The surface this antibody covers is a patch of short strands and connecting loops on a biotin-requiring enzyme from Peptococcus, possibly just one domain of that protein. It mixes small hydrophobic side chains, acidic groups and exposed backbone. Every structure and outcome here is a computed prediction, and none comes from a binding experiment.

Target sequence: MTTLQMPQLSDDMTEALLCAWLVDEGAHFSAGEALYEVETDKVVAQIEADHAGTLLRQLAEAGEPVPCGADVAEVRYDDR

Starting antibody Fv: VH: EVQLQQSGPELVKPGASVKMSCKASGYTFKTLRIHWVKQKPGQGLEWIGFILIGNGVIKYNEKFKGKATLTSDKSSSTAYMELSSLTSKDSAVYYCARNKPLSLQLAYWGQGTTLTVSS VL: DVLMTQTPLSLPVSLGDQASISCRSSQSLVDINGHNRLEWYLQKPGQSPKLLIYKASNRASGVPDRFSGSGSGTDFTLKISRVEAEDLGVYYCFQGLYFPFTFGGGTKLEIK

Here is the predicted structure of the unmutated complex.
């Protein structure tokens, strides 16, 4: 089980808005699949999975600002 | 089939306001991002802003703050744009567009709403 | 604002010619995932814009393989290997990474 954190999308930002979840709790995802969308006052991005796995929990809600480094998801990566 | 249906053409006098609509159909998703784009006759495209139907997140191009107001109705999957204090510079075709659920590209476009501001 | 500069403004061609359109951005369009957030759209006369290319080089569904996109960072190119009548119209590049999102000024592809 691995916990994913909100990345720093640009210099000087301290938080980002979690705009939308793209994968439901309990769903399987592939490597490179977009898990959620975030935005700041400057940029918008989708956050992609490093490896295939299963989304166990969404720790932040869509529409919620989340500080950089704060927990956003619990995942379980597939064995490789 | 995904469709965006925009409201009909508008002919209005300077100083008035107008509210146009963009209805999404053929697909439901928790959050639907609707962009608005301006095109003056014979000219290029200019991004106005977007609204997320579902959670109400709005982002404006600073150039259009005070001119455009974006709203939505979740139950009908409809986005609205109101343009205020109209002048001849606001005469244009206005498009709505949306992304695919798993991308940020403008994959689906409405047919456009023509606004003519004339005395 | 990110300035998107397209060249040429007008590109007269004969049917069957190869066409090449350039787009340059005032800053890098590489996002946090390493993708180039550059898109190409075609607006045929009397129609709404239509997505052709996303992430600089990926063709959208239904787009013929005679269309190809390339480039990275700030310098991008759209090529049409053999122009057909249905390809005529105005081509726009677009960045959807930095607010405000911006289009290039357009390139009109037209018959000589």
């Amino acid at each position: 089980m691995t916990t994913l954190q909100m990345p720093q999308l640009s210099d000087d930002m301290t938080e980002a808005l979690l705009c939308a979840w793209l994968v439901d709790e309990g769903a399987h995802f592939s490597a490179g699949e977009a898990l959620y969308e975030v935005e700041t006052d400057k940029v918008v991005a989708q956050i992609e999975a490093d490896h295939a796995g299963t989304l166990l929990r969404q720790l932040a809600e869509a529409g919620e600002p989340v500080p950089c480094g704060a927990d956003v998801a619990e995942v379980r990566y597939d064995d490789r | 089939e995904v469709q965006l249906q925009q409201s009909g053409p508008e002919l209005v006098k300077p100083g008035a306001s107008v509210k146009m609509s963009c209805k999404a159909s053929g697909y439901t998703f928790k959050t639907l991002r609707i962009h608005w784009v301006k095109q003056k006759p014979g000219q290029g495209l200019e991004w106005i802003g977007f609204i997320l139907i579902g959670n109400g997140v709005i982002k404006y191009n600073e150039k259009f703050k005070g001119k455009a107001t974006l709203t939505s109705d979740k139950s009908s999957s409809t986005a609205y744009m109101e343009l205020s204090s109209l002048t001849s510079k606001d005469s244009a075709v206005y498009y709505c567009a949306r992304n695919k659920p798993l991308s940020l590209q403008l994959a689906y476009w409405g047919q456009g709403t023509t606004l003519t501001v004339s005395s | 604002d990110v300035l998107m500069t397209q060249t040429p403004l007008s590109l007269p061609v004969s049917l069957g010619d190869q066409a090449s359109i350039s787009c340059r951005s005032s800053q890098s369009l590489v996002d946090i995932n390493g993708h180039n957030r550059l898109e190409w759209y075609l607006q045929k006369p009397g129609q709404s814009p239509k997505l052709l290319i996303y992430k600089a080089s990926n063709r959208a569904s239904g787009v013929p393989d005679r269309f190809s996109g390339s480039g990275s960072g700030t310098d991008f190119t759209l090529k049409i290997s053999r122009v057909e009548a249905e390809d005529l119209g105005v081509y726009y590049c677009f960045q959807g990474l930095y607010f405000p999102f911006t289009f290039g000024g357009g390139t009109k592809l037209e018959i000589k």

Antibody residues carry H: for the heavy chain or L: for the light, numbered sequentially along each chain; residues without a prefix belong to the target. At the start, the heavy chain covers L17, C19 and L22 and forms a salt bridge with E37, while the light chain follows the stretch from K42 to E48. Each mutant is compared with the parent, the best design up to that point.

The first mutant combines H:T31V, H:V57I and L:L97H, and it is predicted to bind more tightly. In CDR-L3, leucine 97 makes a backbone-to-backbone hydrogen bond with V44. Histidine keeps that bond, adds one from its side chain to the V44 backbone and rests against V43. In CDR-H2, the longer H:I57 reaches C19 as well as L17, while H:V31 in CDR-H1 gives up the threonine's faint contact with A20. Any of these changes may contribute, and all three pass into the new parent.

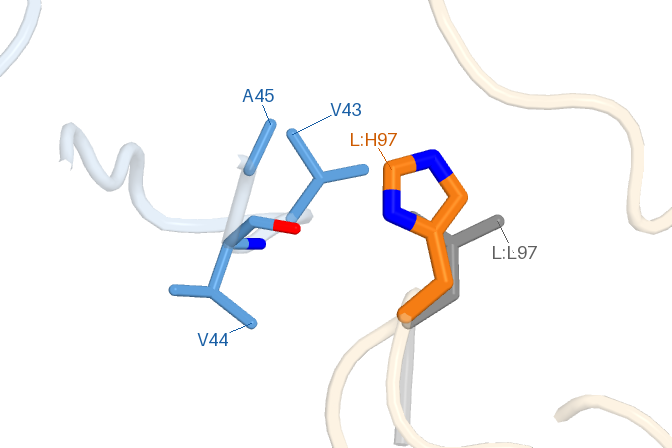
L:L97H beside V43, V44 and A45, with the old side chain gray, the new one orange and target residues blue. The close-ups each come from a single predicted structure, whose polar contacts are dashed; the text goes by what most predictions agree on, which may be fewer bonds.

With H:K59E, L:N33T and L:F99Q, the antibody is far less likely to bind, by the model. No reliable placement emerges, so only the parent's contacts offer clues. H:K59 pairs with E39, which a glutamate would probably repel. L:N33 hydrogen-bonds to the backbone of Q46 and E48, and L:F99 lies across K42, V43 and V44. The blame cannot be divided.

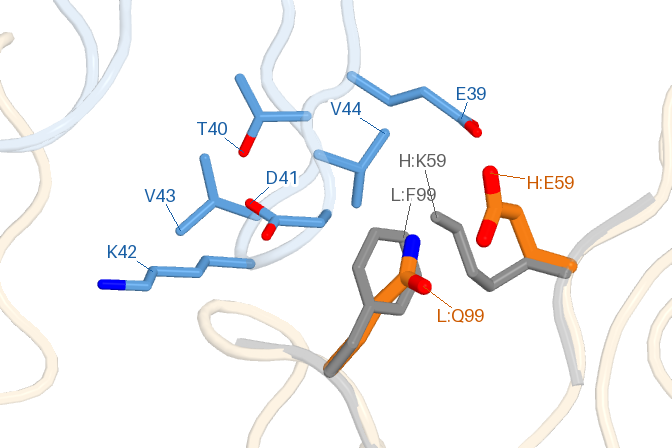
L:F99Q and H:K59E laid onto the parent's pose, near target residues E39 to V44.

The calculation strongly disfavors H:R33L, L:R37F and L:F99S, and again cannot settle on a complex. Leucine cannot reproduce the salt bridge from H:R33 to E37, and serine offers little of the surface that L:F99 lays over the target's valines. L:R37, in CDR-L1, only grazes V44 and A45 in the parent.

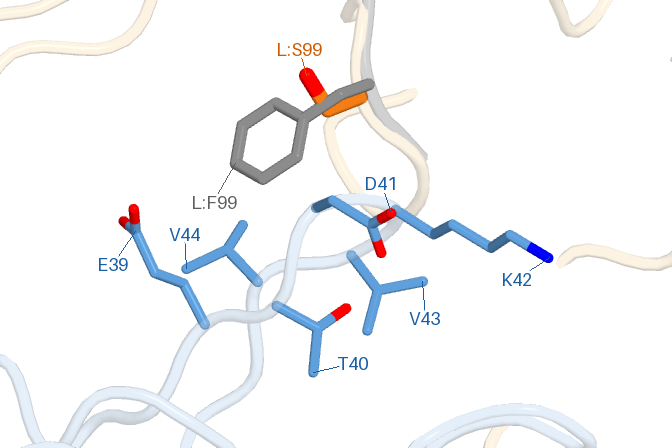
L:F99S laid onto the parent's pose, near target residues E39 to V44.

Combining H:R33L with H:L52Y and H:L102A leaves predicted binding about the same. The salt bridge to E37 goes, but the tyrosine in CDR-H2 hydrogen-bonds to that glutamate while preserving the contact with C19, which may compensate. In CDR-H3, alanine 102 only brushes L22, where leucine makes firm contact. The parent stays.

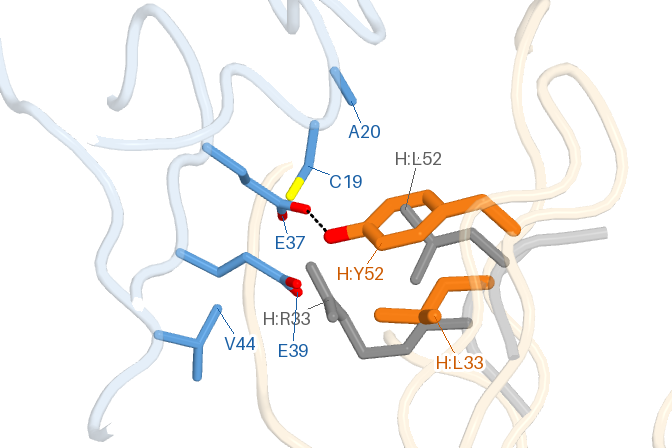
H:L52Y and H:R33L near C19, E37 and E39.

On its own, H:L102F makes no appreciable difference to the calculation. Phenylalanine sits against L22 just as leucine does. This spot appears to accept a larger hydrophobic group without rewarding it, and the change is set aside.

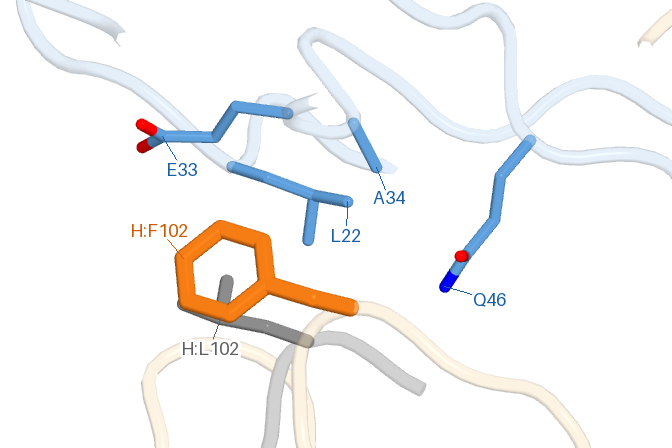
H:L102F near L22, A34 and Q46.

Three changes in CDR-L1, L:N33P, L:H35Q and L:R37V, are predicted to destabilize the complex severely. None of the new residues keeps a lasting contact. The asparagine's bonds to the backbone of Q46 and E48 vanish, as does the histidine's bond to E48, and neighboring L:I32 slips off P7. Proline has no hydrogen to donate and may also reshape the loop.

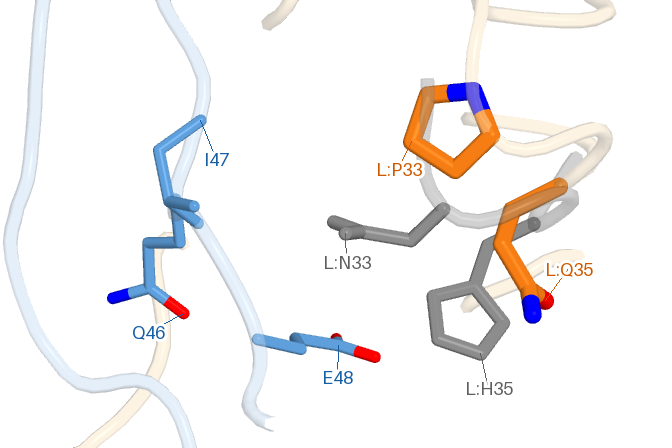
L:N33P and L:H35Q near Q46, I47 and E48.

The mutant carrying H:K59Y, H:L102G and H:S103R is predicted to bind more weakly. Tyrosine 59 touches D41 and bonds to its backbone, but abandons the lysine's salt bridge with E39 and bond to the T40 backbone. Glycine 102 trades the L22 contact for a backbone bond to Q46, and arginine 103 stays as peripheral as the serine. The new contacts apparently do not repay the lost ones.

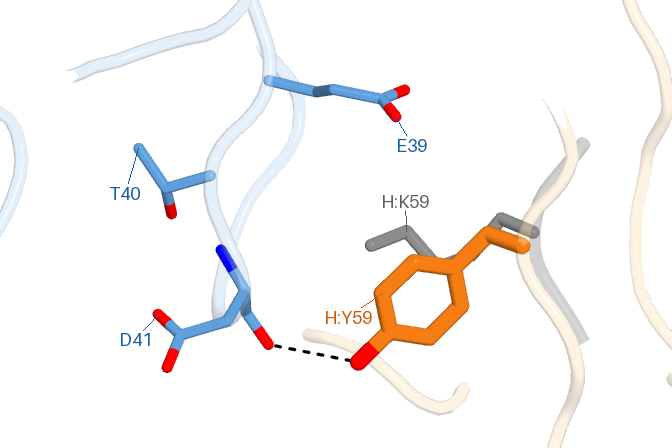
H:K59Y near E39, T40 and D41.

H:F50L, H:N55P and H:S103I together are neither favored nor disfavored by the calculation. Proline 55 in CDR-H2 exchanges a hydrogen bond to the C19 backbone for contact with A62, and the other two positions lose only marginal contacts. CDR-H3 gains a bond from the H:P101 backbone to Q46 while letting go of L22 and A45. Gains and losses seem to cancel, and the parent remains.

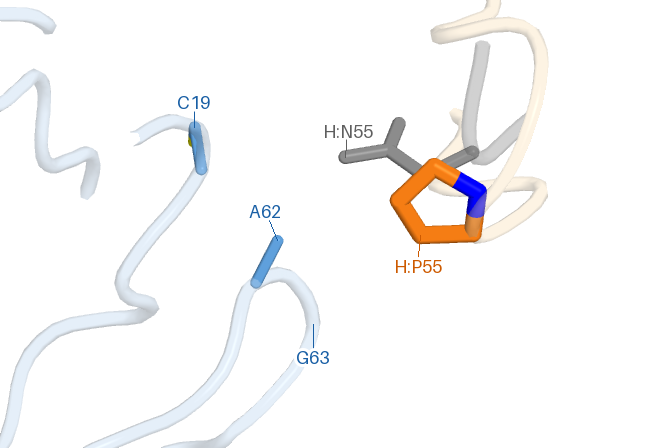
H:N55P near C19, A62 and G63.

Next come H:F50G, H:L52I and H:L102F, which are predicted to stabilize the complex. The contacts say little about why. Isoleucine 52 still meets C19, phenylalanine 102 still meets L22, and glycine 50 removes a ring that only skims E39. Elsewhere, H:V31 gains contact with L22. Since H:L102F alone is neutral, the benefit probably involves the CDR-H2 changes or the combination. All three are carried forward.

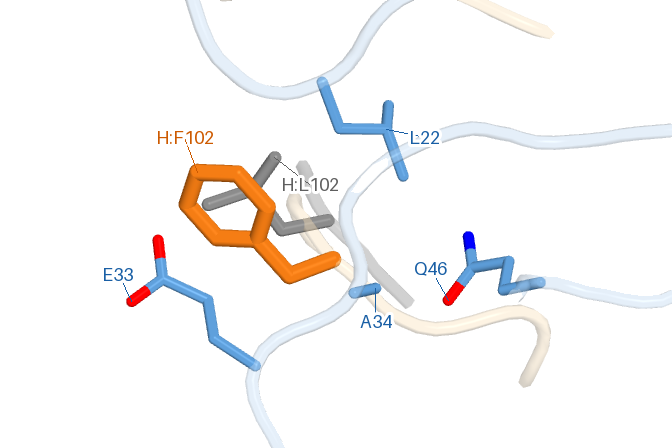
H:L102F near L22, A34 and Q46.

H:I57D, L:N33P and L:F99R make the antibody much less likely to bind, by the model, which finds no convincing way to dock it. Aspartate puts a charge where isoleucine covers L17 and C19, and arginine puts another where phenylalanine covers V43 and V44. Burying either would probably be costly, and proline cannot supply the hydrogen bonds of L:N33.

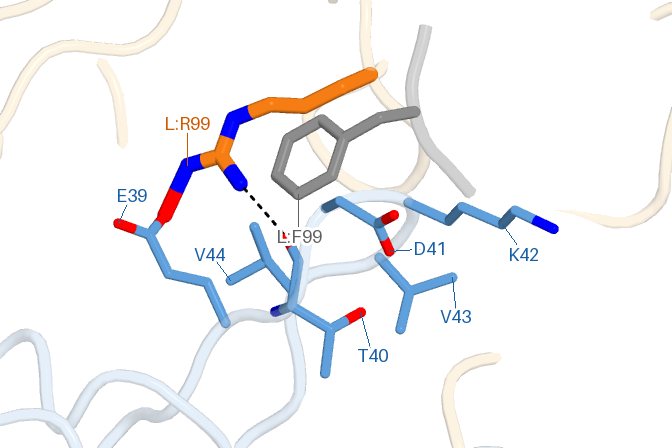
L:F99R near target residues E39 to V44.

The single change H:L106I is favored by the calculation. Neither leucine nor isoleucine at this CDR-H3 position holds a contact with the target, so the effect is presumably indirect, perhaps through how the loop sits. The backbone bond to Q46 moves from H:S103 to H:F102, L:R37 gains a bond to the V44 backbone, and H:V31 leaves L22. This mutant becomes the parent.

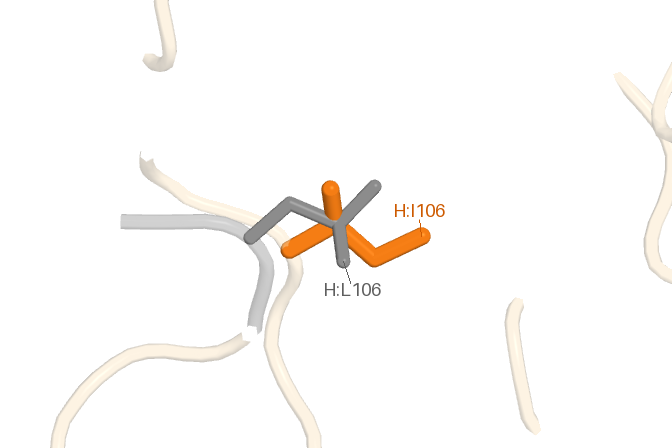
H:L106I, with no target residue close enough to be drawn.

With H:R33G alone, the antibody is predicted to bind more weakly. In this parent the CDR-H1 arginine forms salt bridges with both E37 and E39. Glycine reaches neither, and H:I52 also loses C19. Unlike the neutral mutant that pairs H:R33L with H:L52Y, this one offers E37 no substitute, suggesting that the acidic patch needs a polar partner.

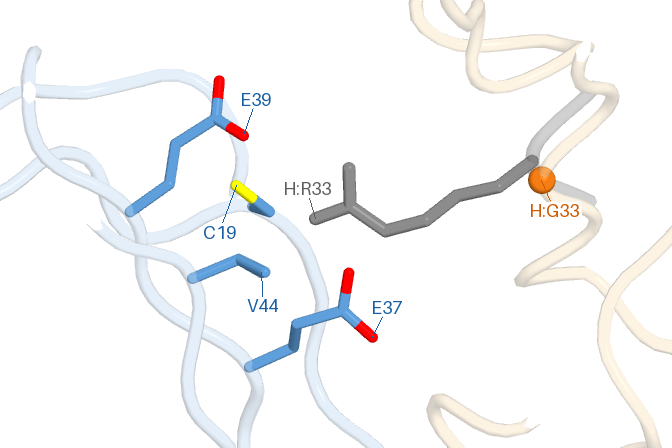
H:R33G near C19, E37, E39 and V44.

L:H97V is predicted to destabilize the complex. The backbone-to-backbone bond with V44 survives, but the side-chain bond and the V43 contact go, along with the bonds from H:F102 to Q46 and from L:R37 to V44. Like the original leucine, valine cannot hydrogen-bond through its side chain, which supports a real role for histidine here.

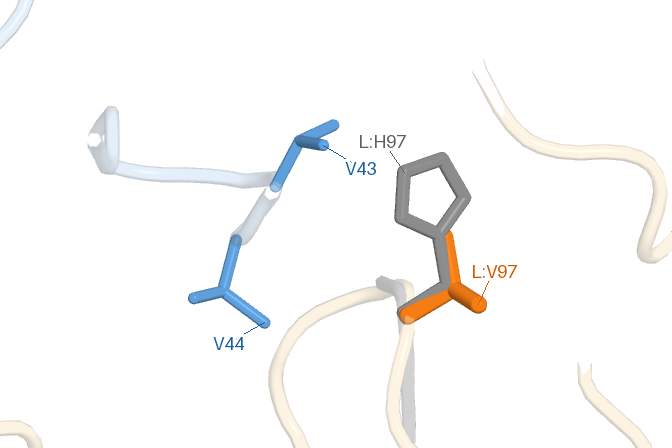
L:H97V beside V43 and V44.

The calculation disfavors the combination of H:F102W, L:N33E and L:R37L. Glutamate 33 keeps a bond to the E48 backbone but loses the one to Q46, and it brings a negative charge close to the E48 side chain, a likely source of repulsion. Tryptophan 102 loses the backbone bond to Q46 and makes only glancing contacts. Leucine 37 cannot maintain the arginine's bond to V44.

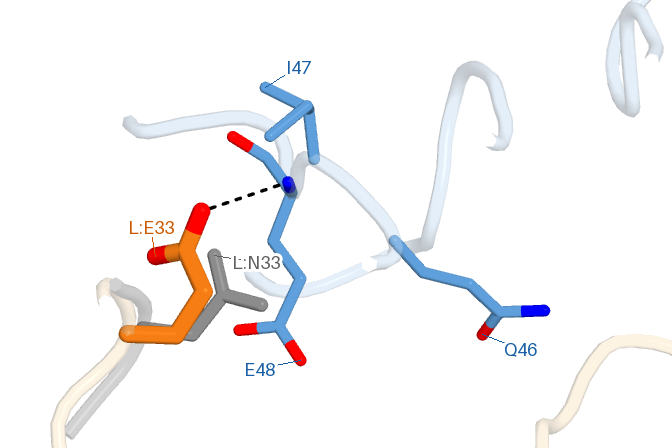
L:N33E near Q46, I47 and E48.

A mutant with L:H35G, L:Y98R and L:F99Y is less likely to bind, by the model. Tyrosine 99 retains the phenylalanine's contacts and adds a hydrogen bond to E39, so the trouble may lie in the other changes. Glycine 35 gives up the bond to E48, and arginine 98 hardly meets V43, which the tyrosine it replaces leans against. H:I52 and L:R37 also lose their holds on C19 and V44.

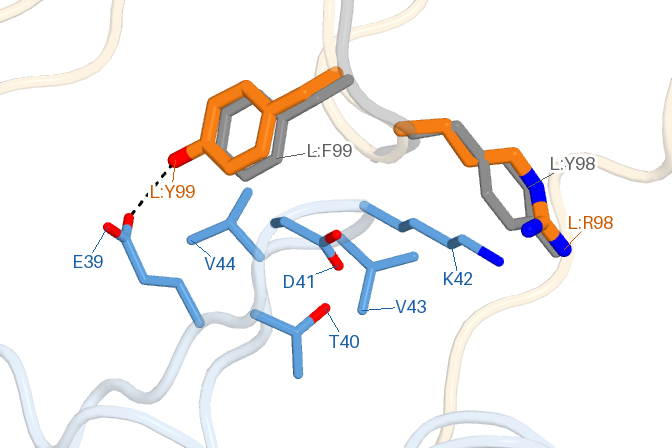
L:F99Y and L:Y98R near target residues E39 to V44.

Predicted binding is essentially unchanged by H:S103A. Serine and alanine both sit at the fringe of E37 and Q46, so the hydroxyl seems dispensable. The bond from L:R37 to V44 disappears too, suggesting that it is not decisive by itself. The parent keeps its serine.

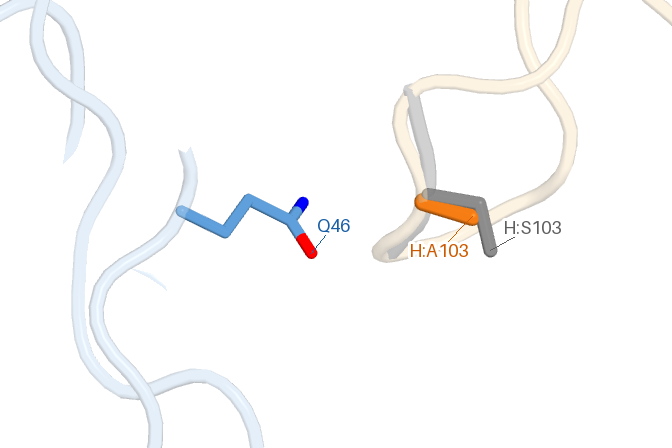
H:S103A near Q46.

H:V31A, H:L104F and L:G96S are predicted to bind far more weakly than the parent. Alanine 31 loosens the contact with A20. In CDR-H3, phenylalanine 104 meets the same residues as leucine (E37, V44, A45 and Q46), and in CDR-L3, serine 96 skims V44 as glycine does. The bonds from H:F102 to Q46 and from L:R37 to V44 are lost. These differences do not fully explain so large a drop, though added bulk near V44 may crowd the interface.

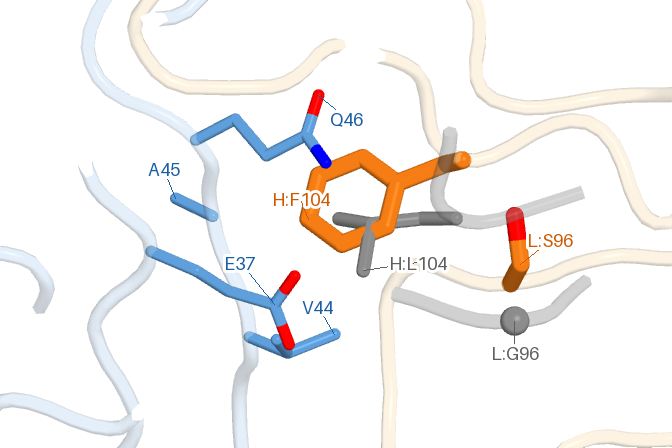
H:L104F and L:G96S near E37, V44, A45 and Q46.

The best design overall is the parent established by H:L106I, which also carries H:T31V, H:F50G, H:L52I, H:V57I, H:L102F and L:L97H. It is predicted to bind far more tightly than the starting antibody, with a confidently modelled interface.

Final design: VH: EVQLQQSGPELVKPGASVKMSCKASGYTFKVLRIHWVKQKPGQGLEWIGGIIIGNGIIKYNEKFKGKATLTSDKSSSTAYMELSSLTSKDSAVYYCARNKPFSLQIAYWGQGTTLTVSS VL: DVLMTQTPLSLPVSLGDQASISCRSSQSLVDINGHNRLEWYLQKPGQSPKLLIYKASNRASGVPDRFSGSGSGTDFTLKISRVEAEDLGVYYCFQGHYFPFTFGGGTKLEIK

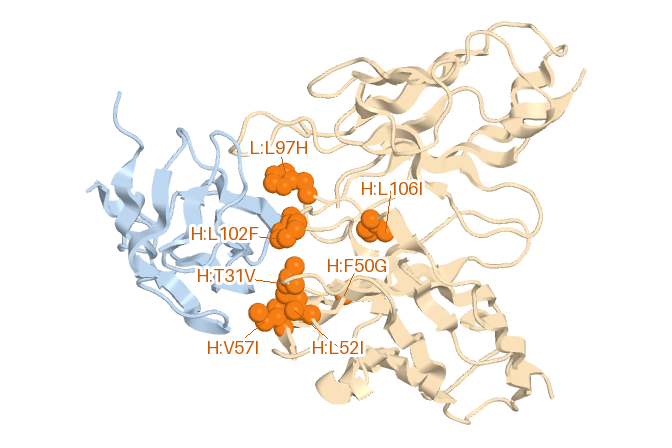
The final complex, with the target pale blue, the antibody pale orange and side chains that differ from the start as orange spheres.

On this target, the predictions favor a binder that covers the valines V43 and V44 while hydrogen-bonding to the backbone around them. Histidine at L:97 does both, supported by aromatic rings at L:98, L:99 and L:101 and by leucine at H:104. The acidic side chains call for complementary partners: arginine at H:33 for E37 and E39, lysine at H:59 nearby, and histidine at L:35 for E48, with a neutral asparagine at L:33 bonding to the adjacent backbone. Isoleucines at H:52 and H:57 suit the patch formed by L17 and C19. Behind the contacts, isoleucine is favored over leucine at H:106, while H:102 and H:103 allow some latitude.

The clearest things to avoid, each tested alone, are stripping the side chain from H:33 and putting valine in place of histidine at L:97. With less certainty, because they come from combined changes, the predictions also argue against acids facing E39 or E48, charge over the hydrophobic patches, non-aromatic residues at L:99, proline at L:33 and extra bulk at H:104 and L:96.